# Mutating a helical minibinder against a Lactobacillaceae glycosyltransferase

The binder covers a patch of helices and loops on a Lactobacillaceae glycosyltransferase, where aliphatic and aromatic side chains lie among polar and charged ones.

Target sequence: MTIKSGTISSLTNHVIIMVSRIDIQQKGLDLLVKIAANIPDDWEIRLAGSGPDENKLRNLISQMNVNNKLKLTGSLTDEQLAIHYQTSSIFMMTSRWEGLPLVIGEAMSFGLPVISMNNTGAQEFLNGGEFGILTQDHRVHDLNIKLDTLMYSPSIRDYWANQALQRSHDFSLSDVTNQWQRLFKELSL

Starting binder, 64 residues: MSEEEKVRRLLSIMYFAVKLLISNGGLSDDAIEEIKKVLEKVKKKFGDEFDEEIRELEELIRRR

This is the structural model for those sequences.
């Protein structure tokens, strides 16, 4: 994964983003639709991506009457994706399972607060909650409560954005190599 | 934080960074050589203490 170094978000737009393949079960997009039903009218969720369940997801969005709150952008180019991150204020992930959620690392490099359903991949990226918000389980209610703290408080968004930027530097191989060089000097190696 | 805790933390961070690079198709032979030098120094200083972590990282590189 190439983490783009670019203009970080101002965190002022009332936009929550997700970036994922459209696979309802793995990515918890059924849970996302329920979350969208509970966000304030002046916020929206934008989901970038495509996949086999796109028509099914559109039907679910219509059934739940959340067309004005949950927008599907389709697949984005790298440049469009950078803008997608830059013009949002919160990155969210509703996945039930993830192997390697590179999109969390990307969102962090743009200075986005990260909130995620608890899964192994998110646990690793967020270091158990040190660098982002993890739910206790996969329940919509828990995520909505925690998401509310980000939506209603610019200062809480600022705090978690700083944590995310800090973490994003941990994953550059050059930064990892530099940390080893410093440690070896401390150990006289 | 103890020397051992620092090493364990950096091994975890390196594992994740390598995992990301492999997924993106970006792990070069030069990077692999540098990682192996790091692992050799850790083994030399600490003996078998980090064998599990080192084995997991070597396997990740091998299966790339």
């Amino acid at each position: 994964m190439t983490i783009k170094s670019g203009t970080i978000s101002s965190l002022t737009n009332h936009v929550i983003i997700m970036v994922s393949r459209i696979d309802i079960q793995q990515k918890g997009l059924d849970l996302l639709v329920k979350i969208a039903a509970n966000i304030p009218d002046d916020w929206e969720i934008r989901l970038a991506g495509s996949g086999p369940d796109e028509n099914k997801l559109r039907n679910l969005i219509s059934q739940m009457n959340v067309n004005n709150k949950l927008k599907l952008t389709g697949s984005l180019t790298d440049e469009q994706l950078a803008i997608h991150y830059q013009t949002s204020s919160i990155f969210m992930m509703t996945s039930r399972w993830e192997g390697l959620p590179l999109v969390i690392g990307e969102a962090m490099s743009f200075g986005l607060p990260v909130i995620s359903m608890n899964n192994t991949g998110a646990q690793e990226f967020l270091n158990g909650g040190e660098f982002g918000i993890l739910t206790q389980d996969h329940r919509v209610h828990d995520l909505n409560i925690k998401l509310d703290t980000l939506m209603y408080s610019p200062s809480i968004r600022d705090y978690w954005a700083n944590q995310a930027l800090q973490r994003s530097h941990d994953f550059s191989l050059s930064d990892v190599t530099n940390q080893w060089q410093r440690l070896f000097k401390e150990l006289s190696l | 934080m103890s020397e051992e805790e620092k090493v364990r933390r950096l091994l975890s961070i390196m594992y994740f960074a390598v995992k990301l690079l492999i997924s993106n198709g970006g792990l070069s032979d030069d990077a692999i050589e540098e990682i192996k030098k790091v692992l050799e120094k850790v083994k030399k200083k600490f003996g078998d203490e980090f064998d599990e972590e080192i084995r997991e990282l070597e396997e990740l590189i091998r299966r790339r």

All structures here are computer models, and the effects on binding are predicted from them, not measured. Each candidate adds mutations to the template, the best binder so far. Unless it becomes the new template, its mutations are dropped.

## K6F, L11Q, I13L and N24Y

With these mutations in helix 1, predicted affinity falls sharply. The model cannot place the candidate reliably, so only the old contacts offer clues. K6F removes the charge that pairs with target E186, and L11Q puts a polar amide where leucine lies against target W180.

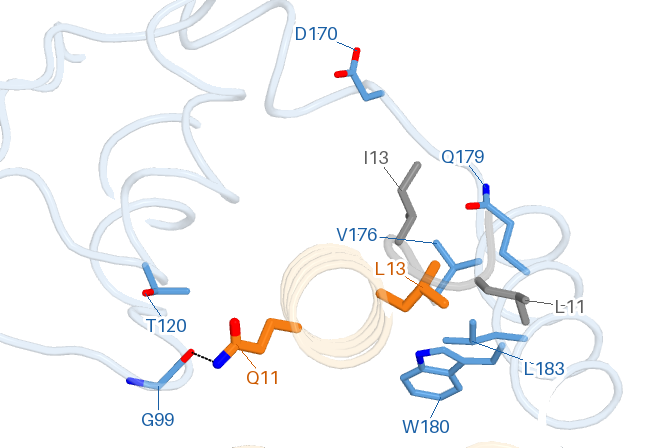
Binder mutations I13L and L11Q near target V176 and W180, with old side chains gray, new ones orange and target residues blue. Only one of the repeated predictions is pictured each time, with dashes for its possible hydrogen bonds; the text counts only contacts that most of the models share.

## N24D, V38N, K45Y and F46N

This set is predicted to diminish binding. In helix 2, N38 gains a hydrogen bond to target Q181 but leaves target W180, while N46 loses the phenylalanine's contact with target L187. Although binder Y45 reaches that leucine, the polar replacements may give up too much hydrophobic packing.

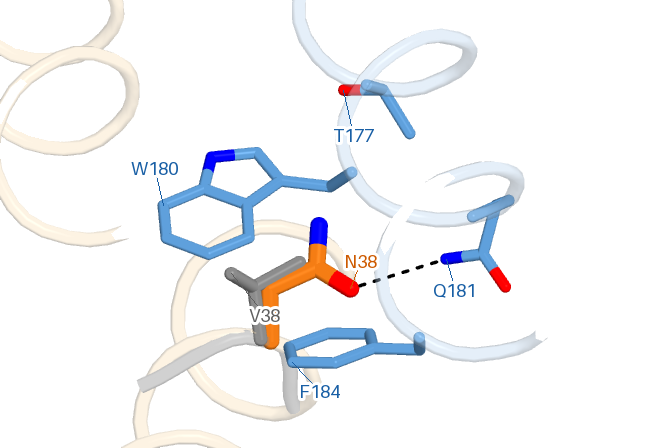
V38N near target W180, Q181 and F184, with the old binder overlaid on the new pose.

## V7W, L10Y, K19R and L20I

Computed binding goes down steeply, and no dependable pose emerges. Binder V7 and L10 both rest on target W180 in the template, so large rings at these positions may crowd the interface.

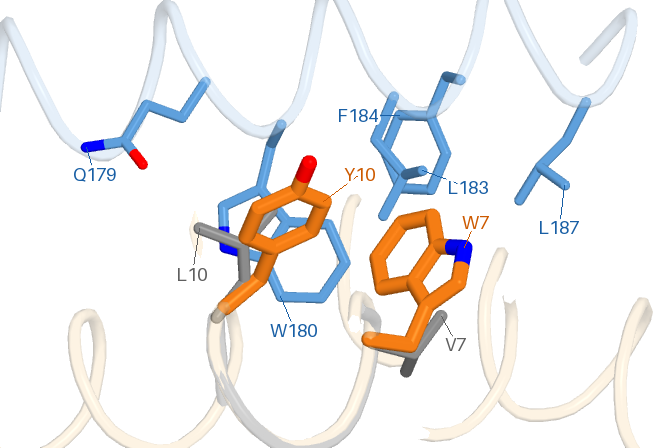
L10Y and V7W near target W180 and L183, with the candidate overlaid on the template's pose.

## K19Y

K19Y leaves predicted affinity essentially unchanged. The lysine has no lasting partner, whereas the tyrosine touches and hydrogen-bonds to target E106, and binder F16 picks up target L102. Extra contacts alone do not guarantee a gain.

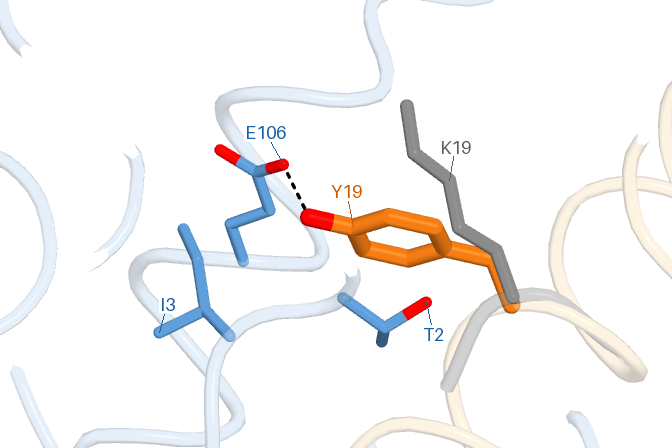
K19Y near target E106, with the old binder overlaid on the new pose.

## V7T, A17W, L20M and L21F

Predicted affinity plunges for this candidate, whose placement is uncertain. Binder A17 sits against target F171 and L21 against target L173. Tryptophan may simply not fit the alanine's space, though any of these mutations could contribute.

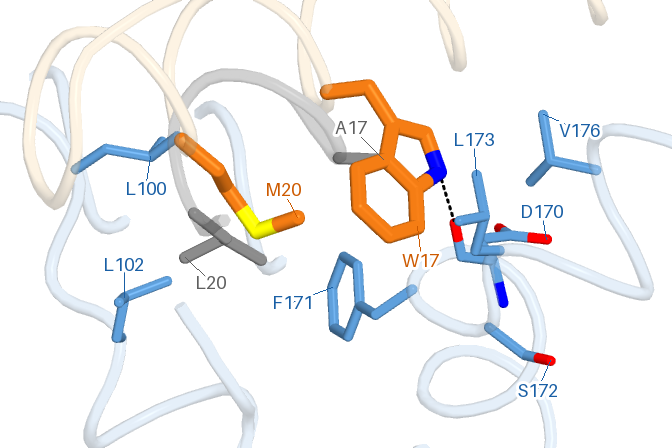
L20M and A17W near target F171 and L173.

## L10M, F16L, N24R and I35V

Together these are predicted to boost binding greatly, and the candidate becomes the template. Binder M10 keeps the leucine's partners. L16 retains target F125 and F171 and adds L102 and G105, perhaps because a smaller side chain settles in more closely. Binder R24 hydrogen-bonds to target S168, and V35 meets target L173. The credit cannot be divided among them.

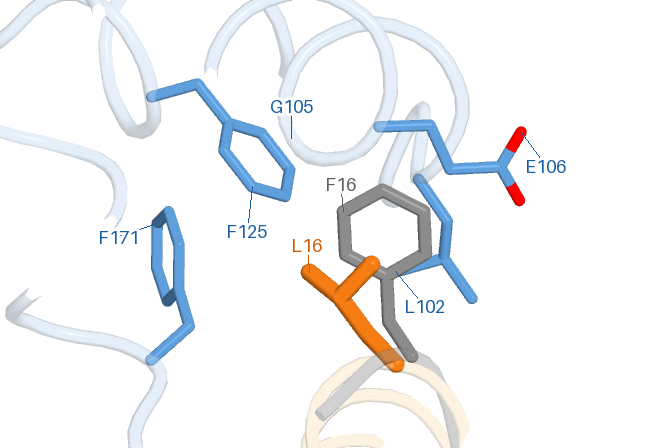
F16L near target L102, G105, F125 and F171, with the old binder overlaid on the new pose.

## M14E, A31M, V42F and F46W

Computed binding drops heavily, leaving no trustworthy pose. M14E brings a charge to a position facing target V176 and W180, where burying it would be costly. V42F adds bulk against target W180 and F184, another possible cause.

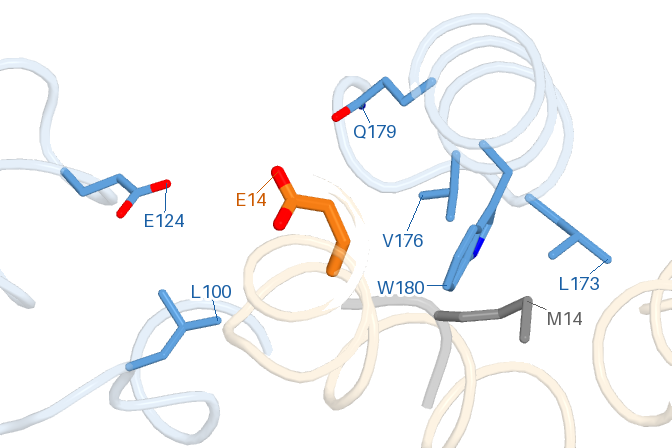
M14E near target V176 and W180, with the candidate overlaid on the template's pose.

## K6Y, L11V, K45R and R63E

Predicted affinity falls with this combination. K6Y breaks the salt bridge to target E186, and R63E, in helix 3, breaks the one to target D78. Binder R45 gains a hydrogen bond to the backbone of target L187, which apparently does not compensate.

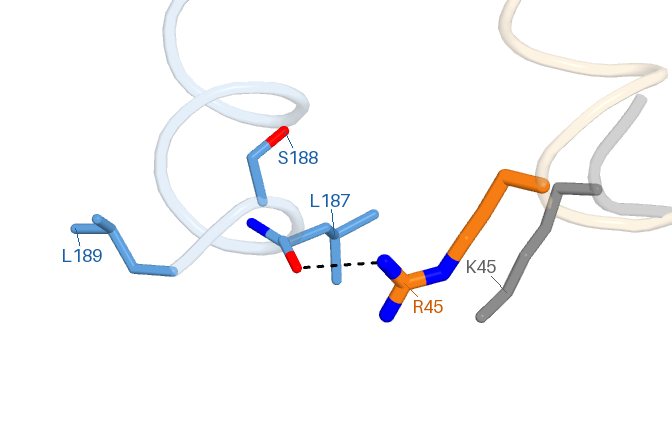
K45R near target L187 and L189.

## M10I, L11I, V18A and R63E

These mutations are predicted to diminish binding severely. Both isoleucines keep their predecessors' partners, A18 loses a faint touch on target L173, and the bridge to target D78 disappears again. The contacts do not explain so large a loss.

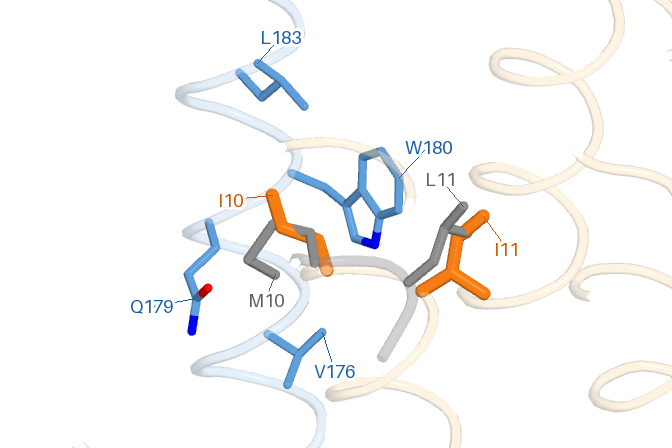
M10I and L11I near target Q179, W180 and L183.

## R24A, K41M, K45R and F46H

Here computed binding goes down markedly. Binder A24 touches target K4 but cannot hydrogen-bond to target S168 as arginine does. H46 loses target L187 and R45 loses target L189, suggesting that the end of helix 2 is less well anchored.

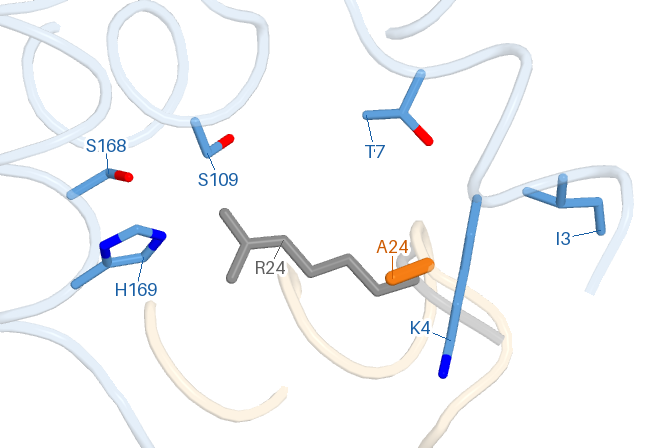
R24A near target K4 and S168.

## K6L, A17I, L21I and K45Y

The result is a large fall in predicted affinity. Binder I17 touches more of the target than alanine does, but L16, K19 and L20 lose target F171, E106 and S109, respectively. The added bulk may lever helix 1 away. K6L also removes the bridge to target E186.

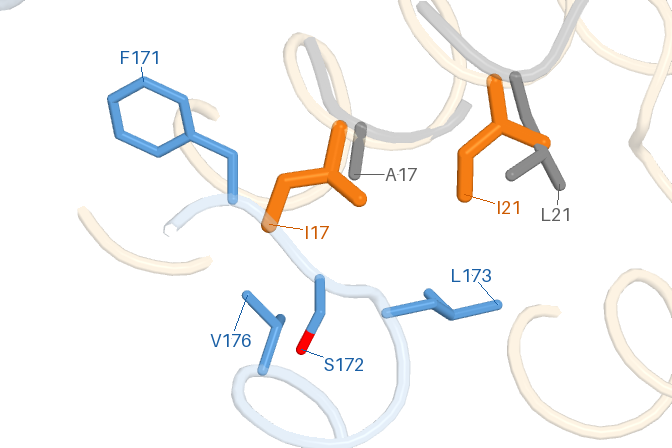
A17I and L21I near target F171, L173 and V176.

## I13F

On its own, I13F is predicted to boost binding, and it joins the template. The isoleucine touches target L100 and V176. Phenylalanine keeps these and reaches target E124, F125 and F171, so its ring probably fills spare room beside the aromatic residues. Binder R24 also gains a hydrogen bond to target S109.

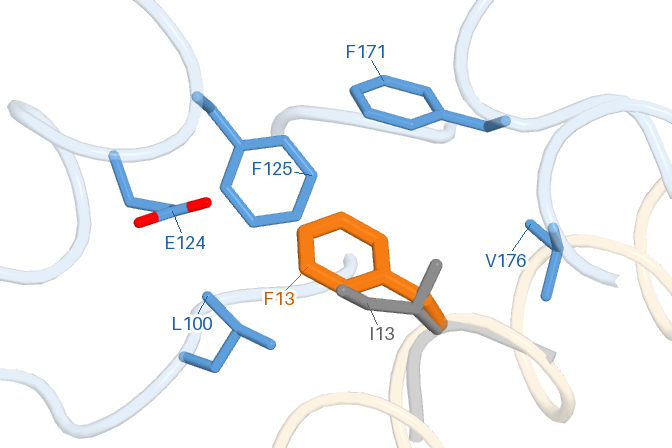
I13F among target L100, E124, F125, F171 and V176.

## S12G, M14L, S23N and V38I

Predicted affinity rises, and all four mutations enter the template. The larger I38 adds target T177 to its contacts with W180 and F184, while binder E34 now hydrogen-bonds to that threonine. Binder N23 meets target F110. These gains may outweigh L14 leaving target W180 and R24 losing its bond to target S109.

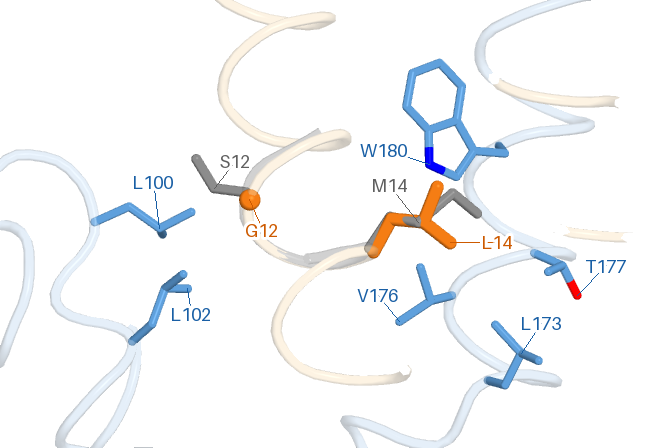
M14L and S12G near target L100, L102, V176 and W180.

## F13W, K19I, I38V and R63F

Computed binding goes down sharply. Binder W13 keeps the phenylalanine's partners, so the likelier causes lie elsewhere. K19I removes the template's salt bridges to target D78 and E106, and R63F removes its other link to D78. Binder V38 no longer reaches target T177.

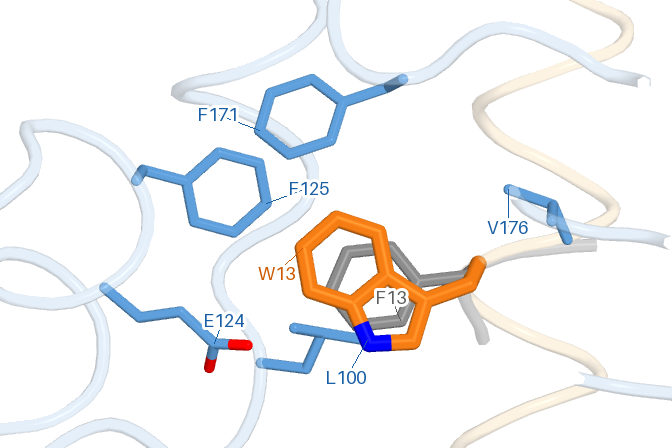
F13W among target L100, F125, F171 and V176.

## Y15F, L16V, K19R and K45F

This group is predicted to diminish binding substantially. The shorter V16 loses target G105 and E106, and R19 pairs with target E106 but no longer D78. Binder E34 also leaves target T177. Even conservative swaps seem able to disturb the fit.

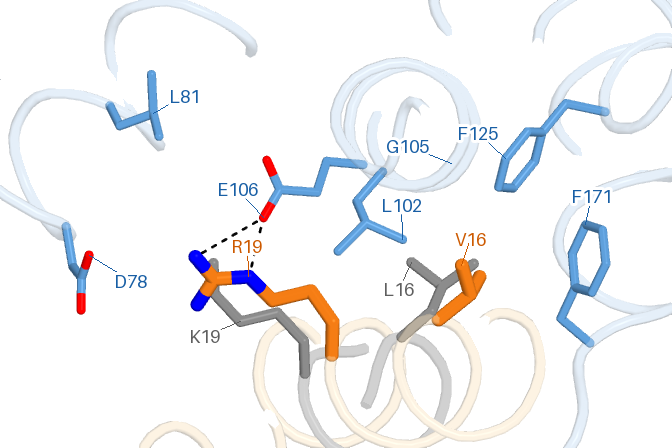
L16V and K19R near target D78, G105 and E106.

## V7I, D29P, A31D and K45I

Predicted affinity holds about level, and the template stays. Binder I45 trades target L189 for F184 and L187, and D31 settles against target L173. Meanwhile binder E3 and K6 lose their contacts, including the bridge to target E186, so gains and losses may cancel.

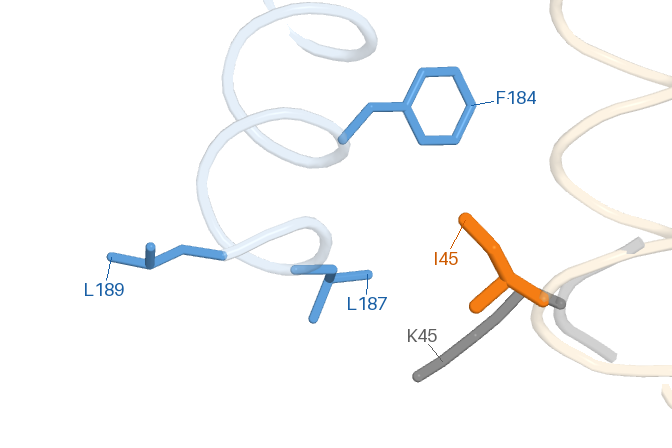
K45I near target F184, L187 and L189.

## M10K, L14M, R24L and I38V

With these mutations, computed binding goes down. Binder M14 regains target W180, but K10 puts a charge beside that ring and loses a backbone hydrogen bond to it, a plausible cost. Binder V38 gives up target T177, F13 leaves target V176, and K6 loses target L183 and E186.

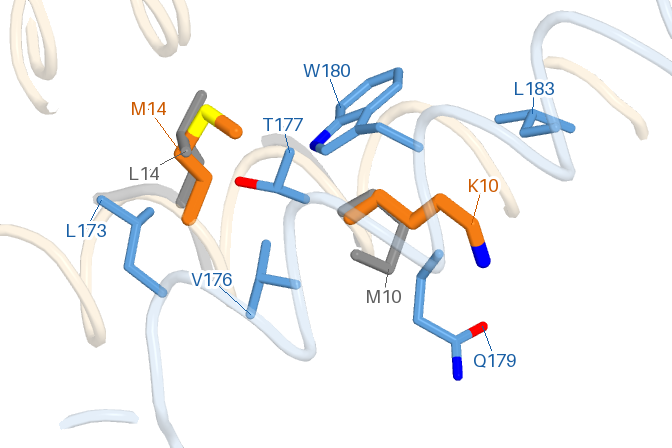
M10K and L14M near target V176, W180 and L183.

## What the predictions favor on this surface

The best design carries L10M, S12G, I13F, M14L, F16L, S23N, N24R, I35V and V38I. It has a confidently modelled interface and is predicted to bind far better than the starting binder.

Final sequence: MSEEEKVRRMLGFLYLAVKLLINRGGLSDDAIEEVKKILEKVKKKFGDEFDEEIRELEELIRRR

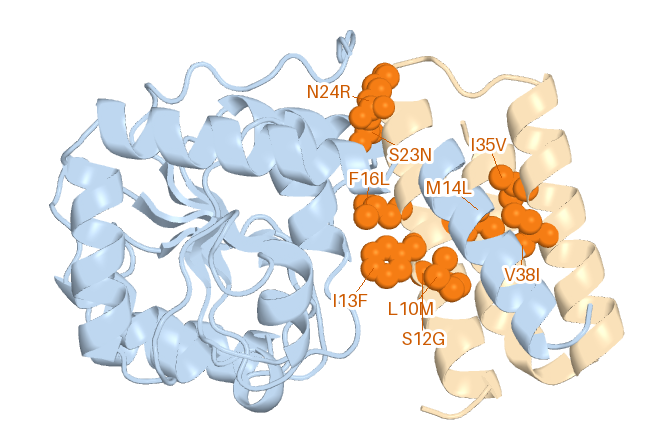
The final complex, with the target pale blue, the binder pale orange and mutated side chains as orange spheres.

The predictions favor hydrophobic side chains of moderate size around target V176, W180, L183 and F184, supplied by binder M10, L11, L14, I38 and V42. Near target F125 and F171, they favor phenylalanine at binder position 13, the only gain traced to a single mutation, with leucine at 16 and a small residue at 17. Binder L21 and V35 cover target L173, and F46 covers target L187.

Around this core, the best model pairs positive charges with target acids: binder K19 with D78 and E106, R63 with D78, R9 with E124, and K6 with E186. That last bridge can be lost without a net predicted cost.

The patterns to avoid come from combined mutations and are therefore tentative: charged or polar residues in the hydrophobic core, bulky ones at binder positions 7, 10, 17 and 42, and the loss of salt bridges to target D78.